Fitting a minibinder to a partly oily, partly charged surface

How can a small protein cover exposed aromatic rings while satisfying the charges beside them? That is the problem posed by this target, an Activator of Hsp90 ATPase homologue 1/2-like C-terminal domain-containing protein from Planctomycetota.

Target sequence: MIKKILVEDNIATPPNRLWLILTMPAEVRRWFGAGEVTFEPRLNGEVRFRWTSASTKGQIVLWAPPTIFAIQFTPGARVEFWCDPLETGTRLVISSTVEGNDPAQAAELLNTWSACLDRIKARADLPKG

Starting minibinder, 63 residues: DDFFVPFFFAFFGDFRKYLEENDPDFKRLRKGASTPEGIKRYFKFLRKKYREYVRREEARRRR

Computed backbone of the complex, before any changes:
Amino acid sequence: MIKKILVEDNIATPPNRLWLILTMPAEVRRWFGAGEVTFEPRLNGEVRFRWTSASTKGQIVLWAPPTIFAIQFTPGARVEFWCDPLETGTRLVISSTVEGNDPAQAAELLNTWSACLDRIKARADLPKG
Amino acid sequence: DDFFVPFFFAFFGDFRKYLEENDPDFKRLRKGASTPEGIKRYFKFLRKKYREYVRREEARRRR
């Protein structure tokens, strides 16, 4: 049985601006905390994140701007980003798969995506200029 | 800090595999991560081991 963890918050920016924050490579680099990023914004696009001594890769497996995209990491989890319009702003949901009843994996993923969500929200609260 | 260590474990199977094969405390500490106190101990352990792993990997790549 596959279970999911989910983090969500209301972001004070319209869906189109939030989408750019989520998907432009320079923005992704900031909220994901990577040194170098490849992010090809399309279905089947390549995703790579690189730090000094580590890297990971994945592929975009769902792509419907400005509403949803999903990344399948290899190896690793699938993560989905949902942007639901609100009267003022956007509800952002980040959801990731978890194997069975594995509390440690759930804690690992929850910590990861909660931190990303906090960074995205903080970025969205800044003026674009 | 806390973000990077659990994040690296979730995304970098080589670090997880290294601990599974070489660290006698890994399974016990991960199994204990079912309570808030157990999670704190587990993440502290992962941070220490990740710093050691990074130094090991940097030394290996310099040759």

The target site combines aromatic Phe32, Trp51 and Phe73 with acidic Asp102 and Glu108 and basic Arg119. Each mutant of the binder is made from, and compared with, the best so far, called the working design. All structures and outcomes here come from computation, and none is measured in an experiment.

1. How does changing phenylalanine 4 to tryptophan and arginine 30 to leucine affect the binder? The mutant is predicted to underperform the working design. Phe4 lies against target Gly33, and Arg30 forms salt bridges with target Asp102 and Glu108. Leucine cannot pair with acids, a plausible cost, though the mutant has no reliable pose to confirm it.

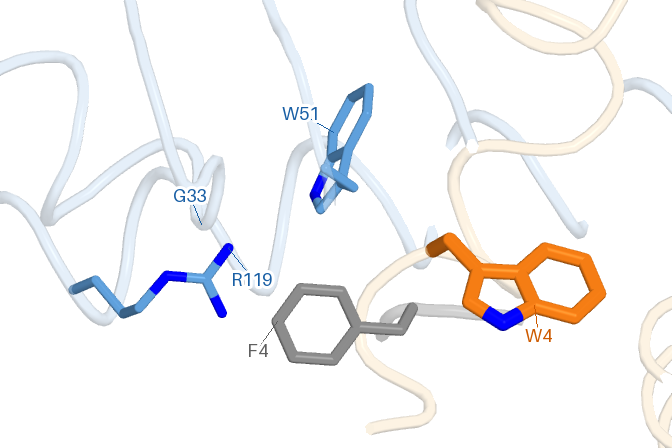
Phenylalanine 4 to tryptophan near target Gly33, Trp51 and Arg119, with the old side chain gray, the new orange and target residues blue. These views use one predicted model apiece and draw its polar contacts as dashes; the discussion ignores those that don't recur across predictions.

2. Is changing phenylalanine 9 to tyrosine, arginine 30 to glutamate and phenylalanine 43 to leucine positive, negative or neutral for affinity? Negative, the prediction suggests. All three original residues touch target Glu108. The mutant's placement is uncertain, but an acid at position 30 may repel the arginine's former partners.

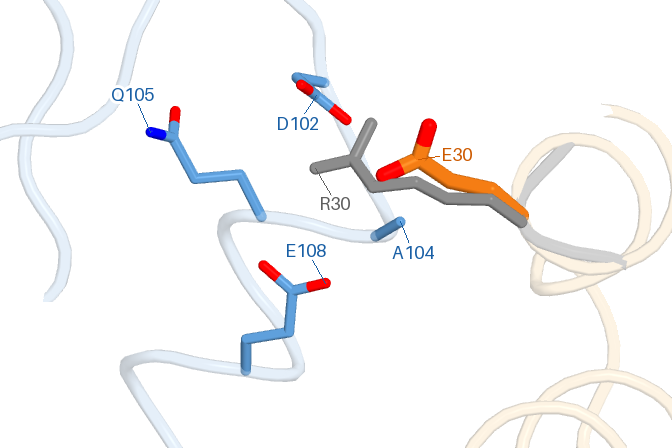
Arginine 30 to glutamate, overlaid on the earlier pose, near target Asp102 and Glu108.

3. Does changing phenylalanine 3 to threonine, alanine 10 to phenylalanine and tyrosine 42 to asparagine make a better binder? No, it is expected to bind worse. Beforehand, Phe3 meets target Ala115, Ala10 meets target Leu109, and Tyr42 hydrogen-bonds to target Glu108. No dependable pose emerges, leaving lost contacts and crowding both possible.

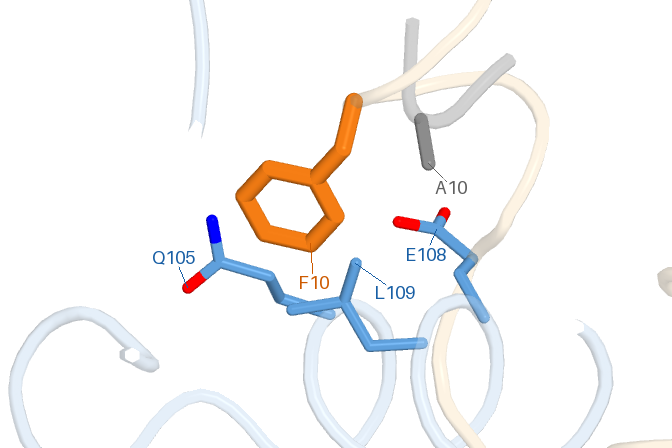
Alanine 10 to phenylalanine, overlaid on the earlier pose, near target Glu108 and Leu109.

4. What comes of changing phenylalanine 3 and proline 6 to histidine? The mutant is predicted to roughly match the working design, which stays. Position 3 leaves target Ala115, position 6 moves from target Asn111 to Gly33, and binder Phe8 and Phe12 lose target Trp51. These contacts do not explain the tie.

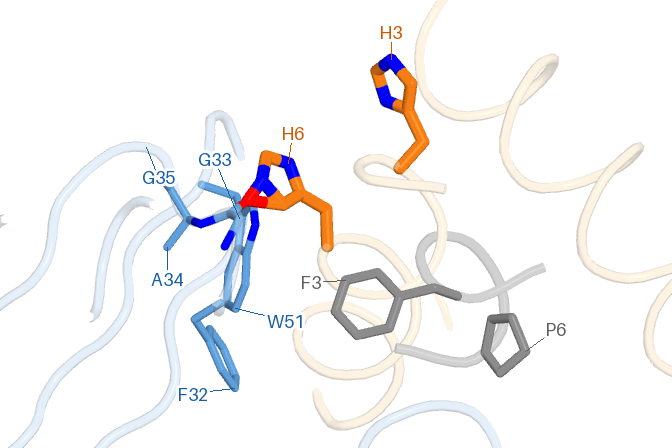
Proline 6 and phenylalanine 3 to histidine near target Gly33 and Trp51, with the old binder overlaid on the new pose.

5. How would you rate arginine 30 to proline with glutamate 58 to tyrosine? Most likely negative for predicted affinity. Arg30's salt bridges cannot survive, and Glu58's hydrogen bond to target Ser53 is at risk. Proline may also disturb the helix, although the modelled complex is too uncertain to tell.

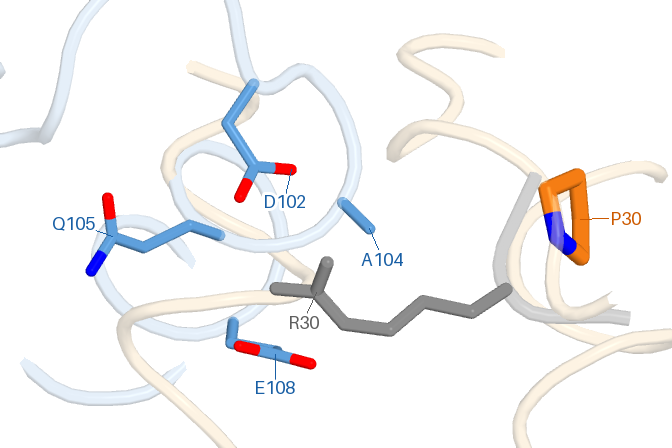
Arginine 30 to proline, overlaid on the earlier pose, near target Asp102 and Glu108.

6. Is the binder better after changing phenylalanine 4 to leucine and alanine 33 to phenylalanine? No, its computed binding is worse. Phe4 rests on target Gly33 and Ala33 on target Ala104. The mutant cannot be placed reliably; perhaps a ring does not fit where alanine's methyl group sits.

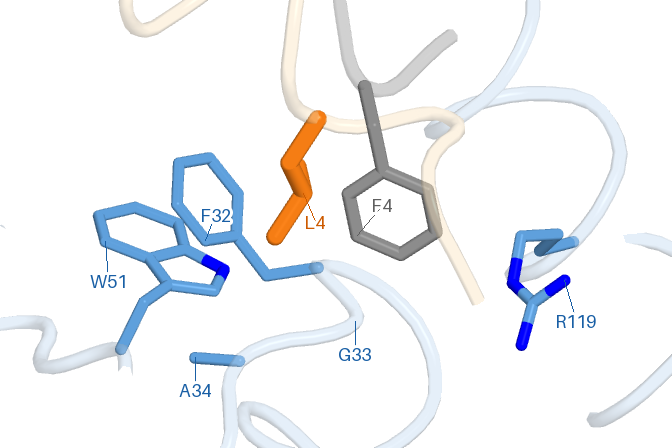
Phenylalanine 4 to leucine near target Phe32, Gly33 and Trp51.

7. How does the binder fare on changing phenylalanine 9 to methionine, phenylalanine 12 to serine and tyrosine 42 to arginine? It is predicted to fall behind. Phe9 and Tyr42 contact target Glu108, while Phe12 covers target Trp51 and Ala54 through Thr56. Small, polar serine probably cannot replace that cover, though no clear pose shows this.

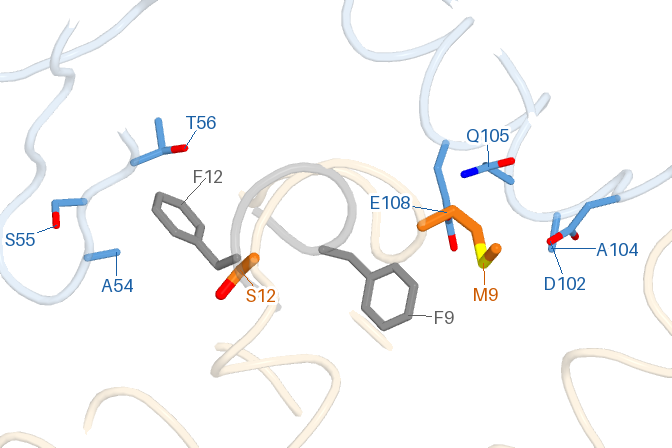
Phenylalanine 12 to serine and phenylalanine 9 to methionine, overlaid on the earlier pose, near target Thr56 and Glu108.

8. Which way does affinity move with phenylalanine 43 to tryptophan and glutamate 58 to serine? Downward, according to the prediction. Phe43 sits against target Ala107, Glu108 and Asn111, and Glu58 bonds to target Ser53. Tryptophan may be too bulky or serine too short, but the new arrangement is unresolved.

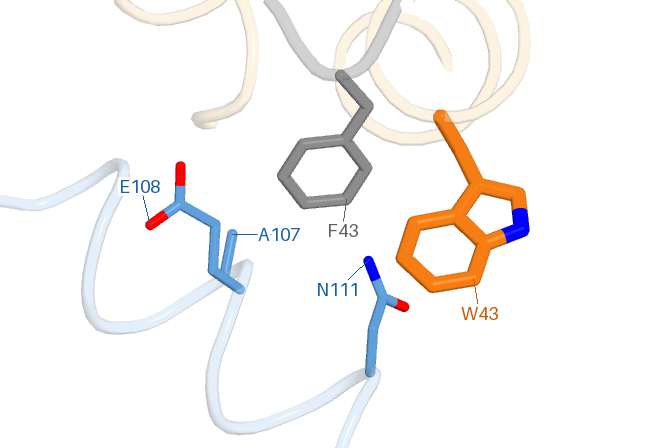
Phenylalanine 43 to tryptophan near target Ala107, Glu108 and Asn111.

9. Would you expect a better binder from phenylalanine 7 to tyrosine and alanine 10 to methionine? Yes, it is predicted to bind better, and both mutations are kept. The pose shifts: position 7 moves from target Phe32, Trp51 and Thr112 to Glu108 and Asn111, while position 10 loses target Leu109 and finds no steady partner. Binder Phe9 now occupies the aromatic patch. Tyrosine's hydroxyl may prefer its more polar surroundings, but neither mutation is tested alone.

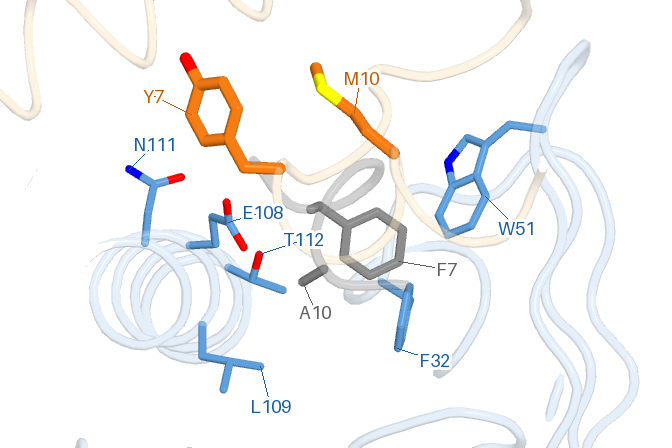
Phenylalanine 7 to tyrosine and alanine 10 to methionine near target Trp51, Glu108, Leu109 and Asn111.

10. What is the effect of valine 5 to arginine, phenylalanine 9 to tyrosine and phenylalanine 11 to leucine? The mutant is predicted to outperform the working design and replaces it. Position 5 leaves target Trp51, and its arginine hydrogen-bonds to the backbone of target Phe32 and Gly33. The binder shifts again, with Tyr9 giving up the aromatic patch to Phe8 and position 11 moving from target Glu108 to Pro75 and Gly76. The backbone bonds may help anchor this arrangement.

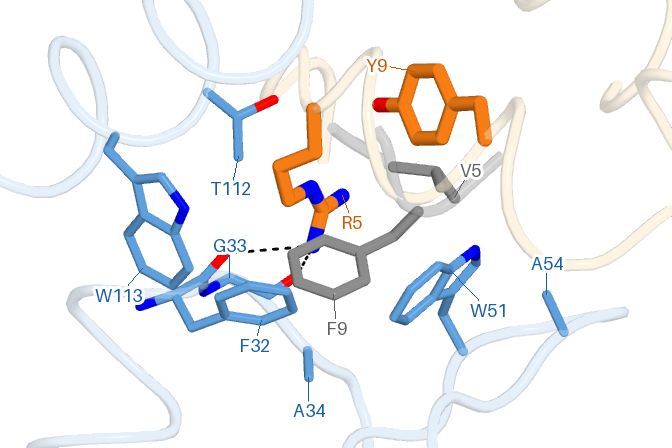
Phenylalanine 9 to tyrosine and valine 5 to arginine near target Phe32, Gly33 and Trp51.

11. Is changing phenylalanine 4 to tyrosine and phenylalanines 8 and 43 to leucine positive, negative or neutral? Positive for predicted affinity, so all three carry forward. In another shifted pose, position 4 trades target Asn111 for Ala115 and Arg119 and hydrogen-bonds to target Phe32's backbone. Leu8 covers less of the aromatic patch but adds a backbone hydrogen bond to target Thr112, while Leu43 only grazes the target. Binder Tyr9 gains a bond to target Ser53's backbone. New polar bonds plausibly outweigh the lost packing.

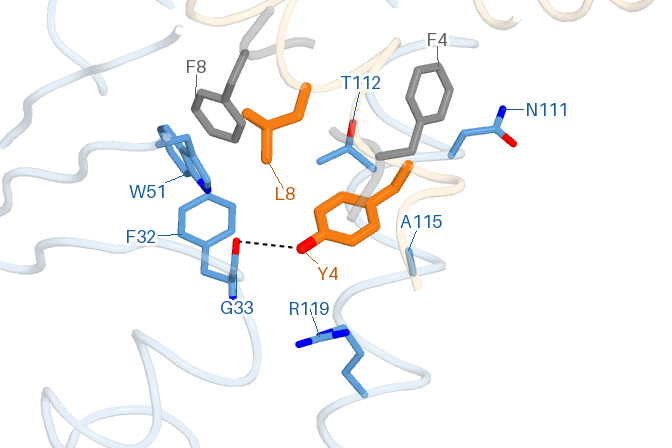
Phenylalanine 8 to leucine and phenylalanine 4 to tyrosine near target Phe32, Trp51, Thr112 and Arg119.

12. Do aspartate 14 to asparagine and alanine 33 to glutamine make a better binder? No, modelled binding is far worse. Asp14 only brushes target Ser53, whereas Ala33 rests against target Ala104. Crowding at position 33 would fit mutant 6 too, but without a trustworthy pose this remains a guess.

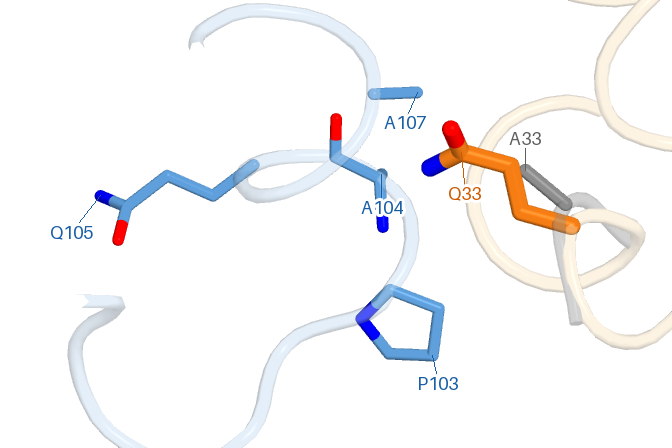
Alanine 33 to glutamine, overlaid on the earlier pose, near target Pro103 and Ala104.

13. How do aspartate 1 to glutamate and leucine 11 to valine affect the binder? It is predicted to underperform the working design. Asp1's salt bridge with target Arg119 gives way to a backbone hydrogen bond. Val11 still touches target Glu108 and Leu109, but binder Phe12 loses its backbone bond with target Ser55. Even conservative mutations can apparently upset polar geometry.

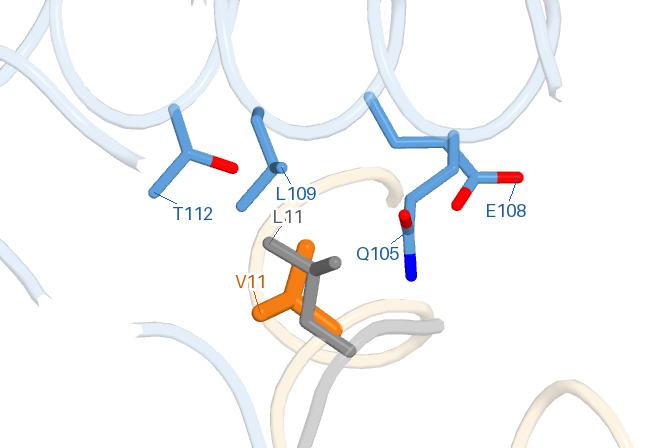
Leucine 11 to valine near target Glu108 and Leu109.

14. How would you rate aspartate 1 to methionine, tyrosine 9 to glutamate and aspartate 14 to serine? Strongly negative for computed affinity. Met1 loses the bridge to target Arg119. Glu9 hydrogen-bonds to target Trp51 and Ser53 but lacks tyrosine's bonds to the backbone of target Thr52 and Ser53. Position 14 stays peripheral, while binder Leu8 and Phe12 lose backbone bonds, so the damage is probably shared.

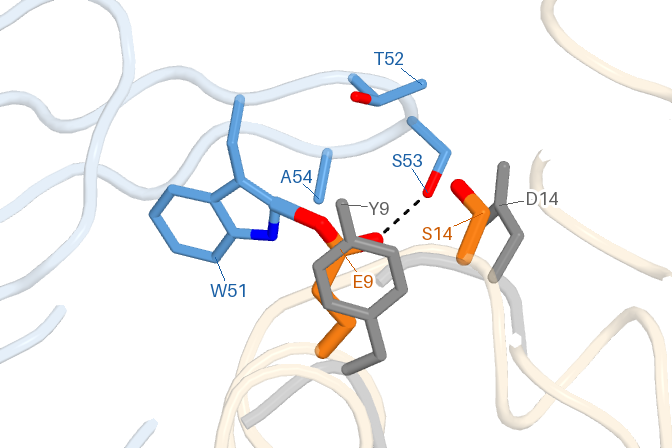
Tyrosine 9 to glutamate and aspartate 14 to serine near target Trp51, Thr52 and Ser53.

15. Is binding better with leucine 8 to isoleucine, methionine 10 to tyrosine and glycine 13 to isoleucine? No, it is predicted to be far worse. Leu8 sits in the aromatic patch, Met10 touches target Glu108, and Gly13 skims target Ser53 and Ala54. No convincing pose remains. Branching near the backbone might spoil the fit at position 8 or restrict the loop at 13.

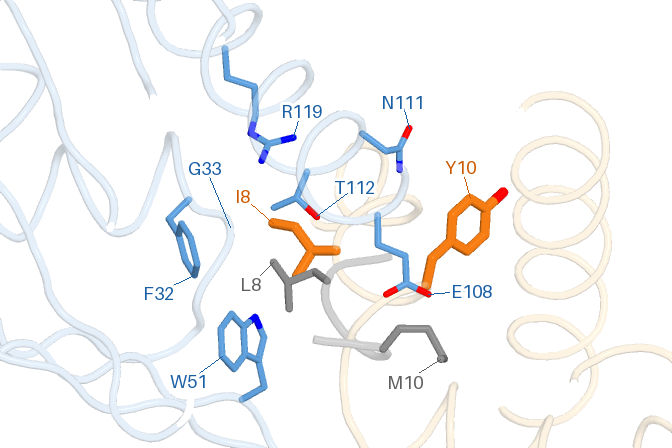
Leucine 8 to isoleucine and methionine 10 to tyrosine near target Phe32, Trp51 and Glu108.

16. What follows from arginine 5 to lysine, methionine 10 to asparagine and alanine 33 to phenylalanine? The mutant is predicted to fall far below the working design. The original residues contact target Gly33, Glu108 and Ala104, respectively, and the new contacts are uncertain. Bulk at position 33 is again suspect, though lysine may also miss arginine's hydrogen bond.

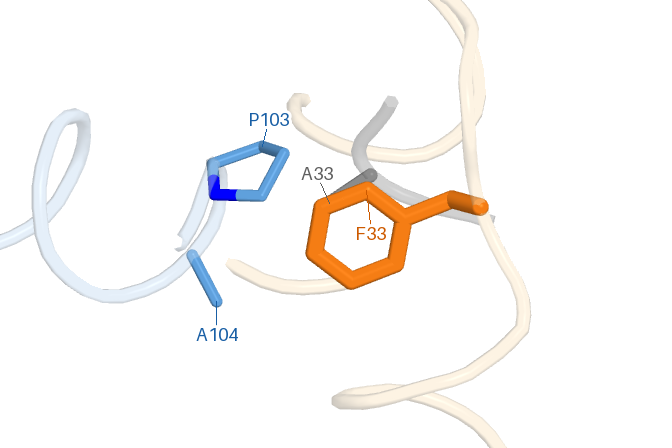
Alanine 33 to phenylalanine near target Pro103 and Ala104.

The best design is mutant 11, which also carries the mutations of mutants 9 and 10. Its interface is confidently modelled, and it is predicted to bind far better than the starting design.

Its sequence: DDFYRPYLYMLFGDFRKYLEENDPDFKRLRKGASTPEGIKRYLKFLRKKYREYVRREEARRRR

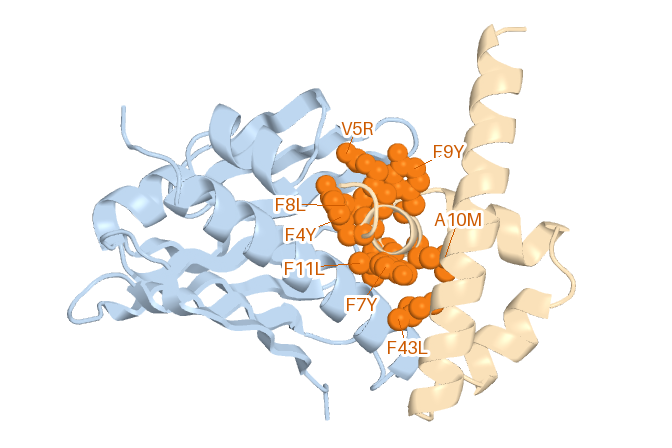
The whole final complex, with the target pale blue, the binder pale orange and side chains that differ from the start as orange spheres.

What, then, does this target want? The predictions favor a hydrophobic center on the binder's first helix: Leu8 and Phe12 over target Phe32, Trp51 and Phe73, with Leu11 against target Leu109. Around it they favor side chains that hydrogen-bond to the target's backbone, here Tyr4, Arg5 and Tyr9, while Tyr7 lies against polar target Glu108 and Asn111. At the edges they favor complementary partners: Asp1 for target Arg119, Arg30 for target Asp102 and Glu108, and Tyr42's hydroxyl for target Glu108.

The predictions disfavor mutants that replace Arg30, Tyr42 or Asp1, enlarge Ala33, shrink Phe12, put an acid at position 9 or put isoleucine at positions 8 and 13. Because every mutant combines mutations and the pose shifts repeatedly, these preferences are inferences that depend on context: Tyr9 and Leu43 appear in a losing mutant as well as in the best design.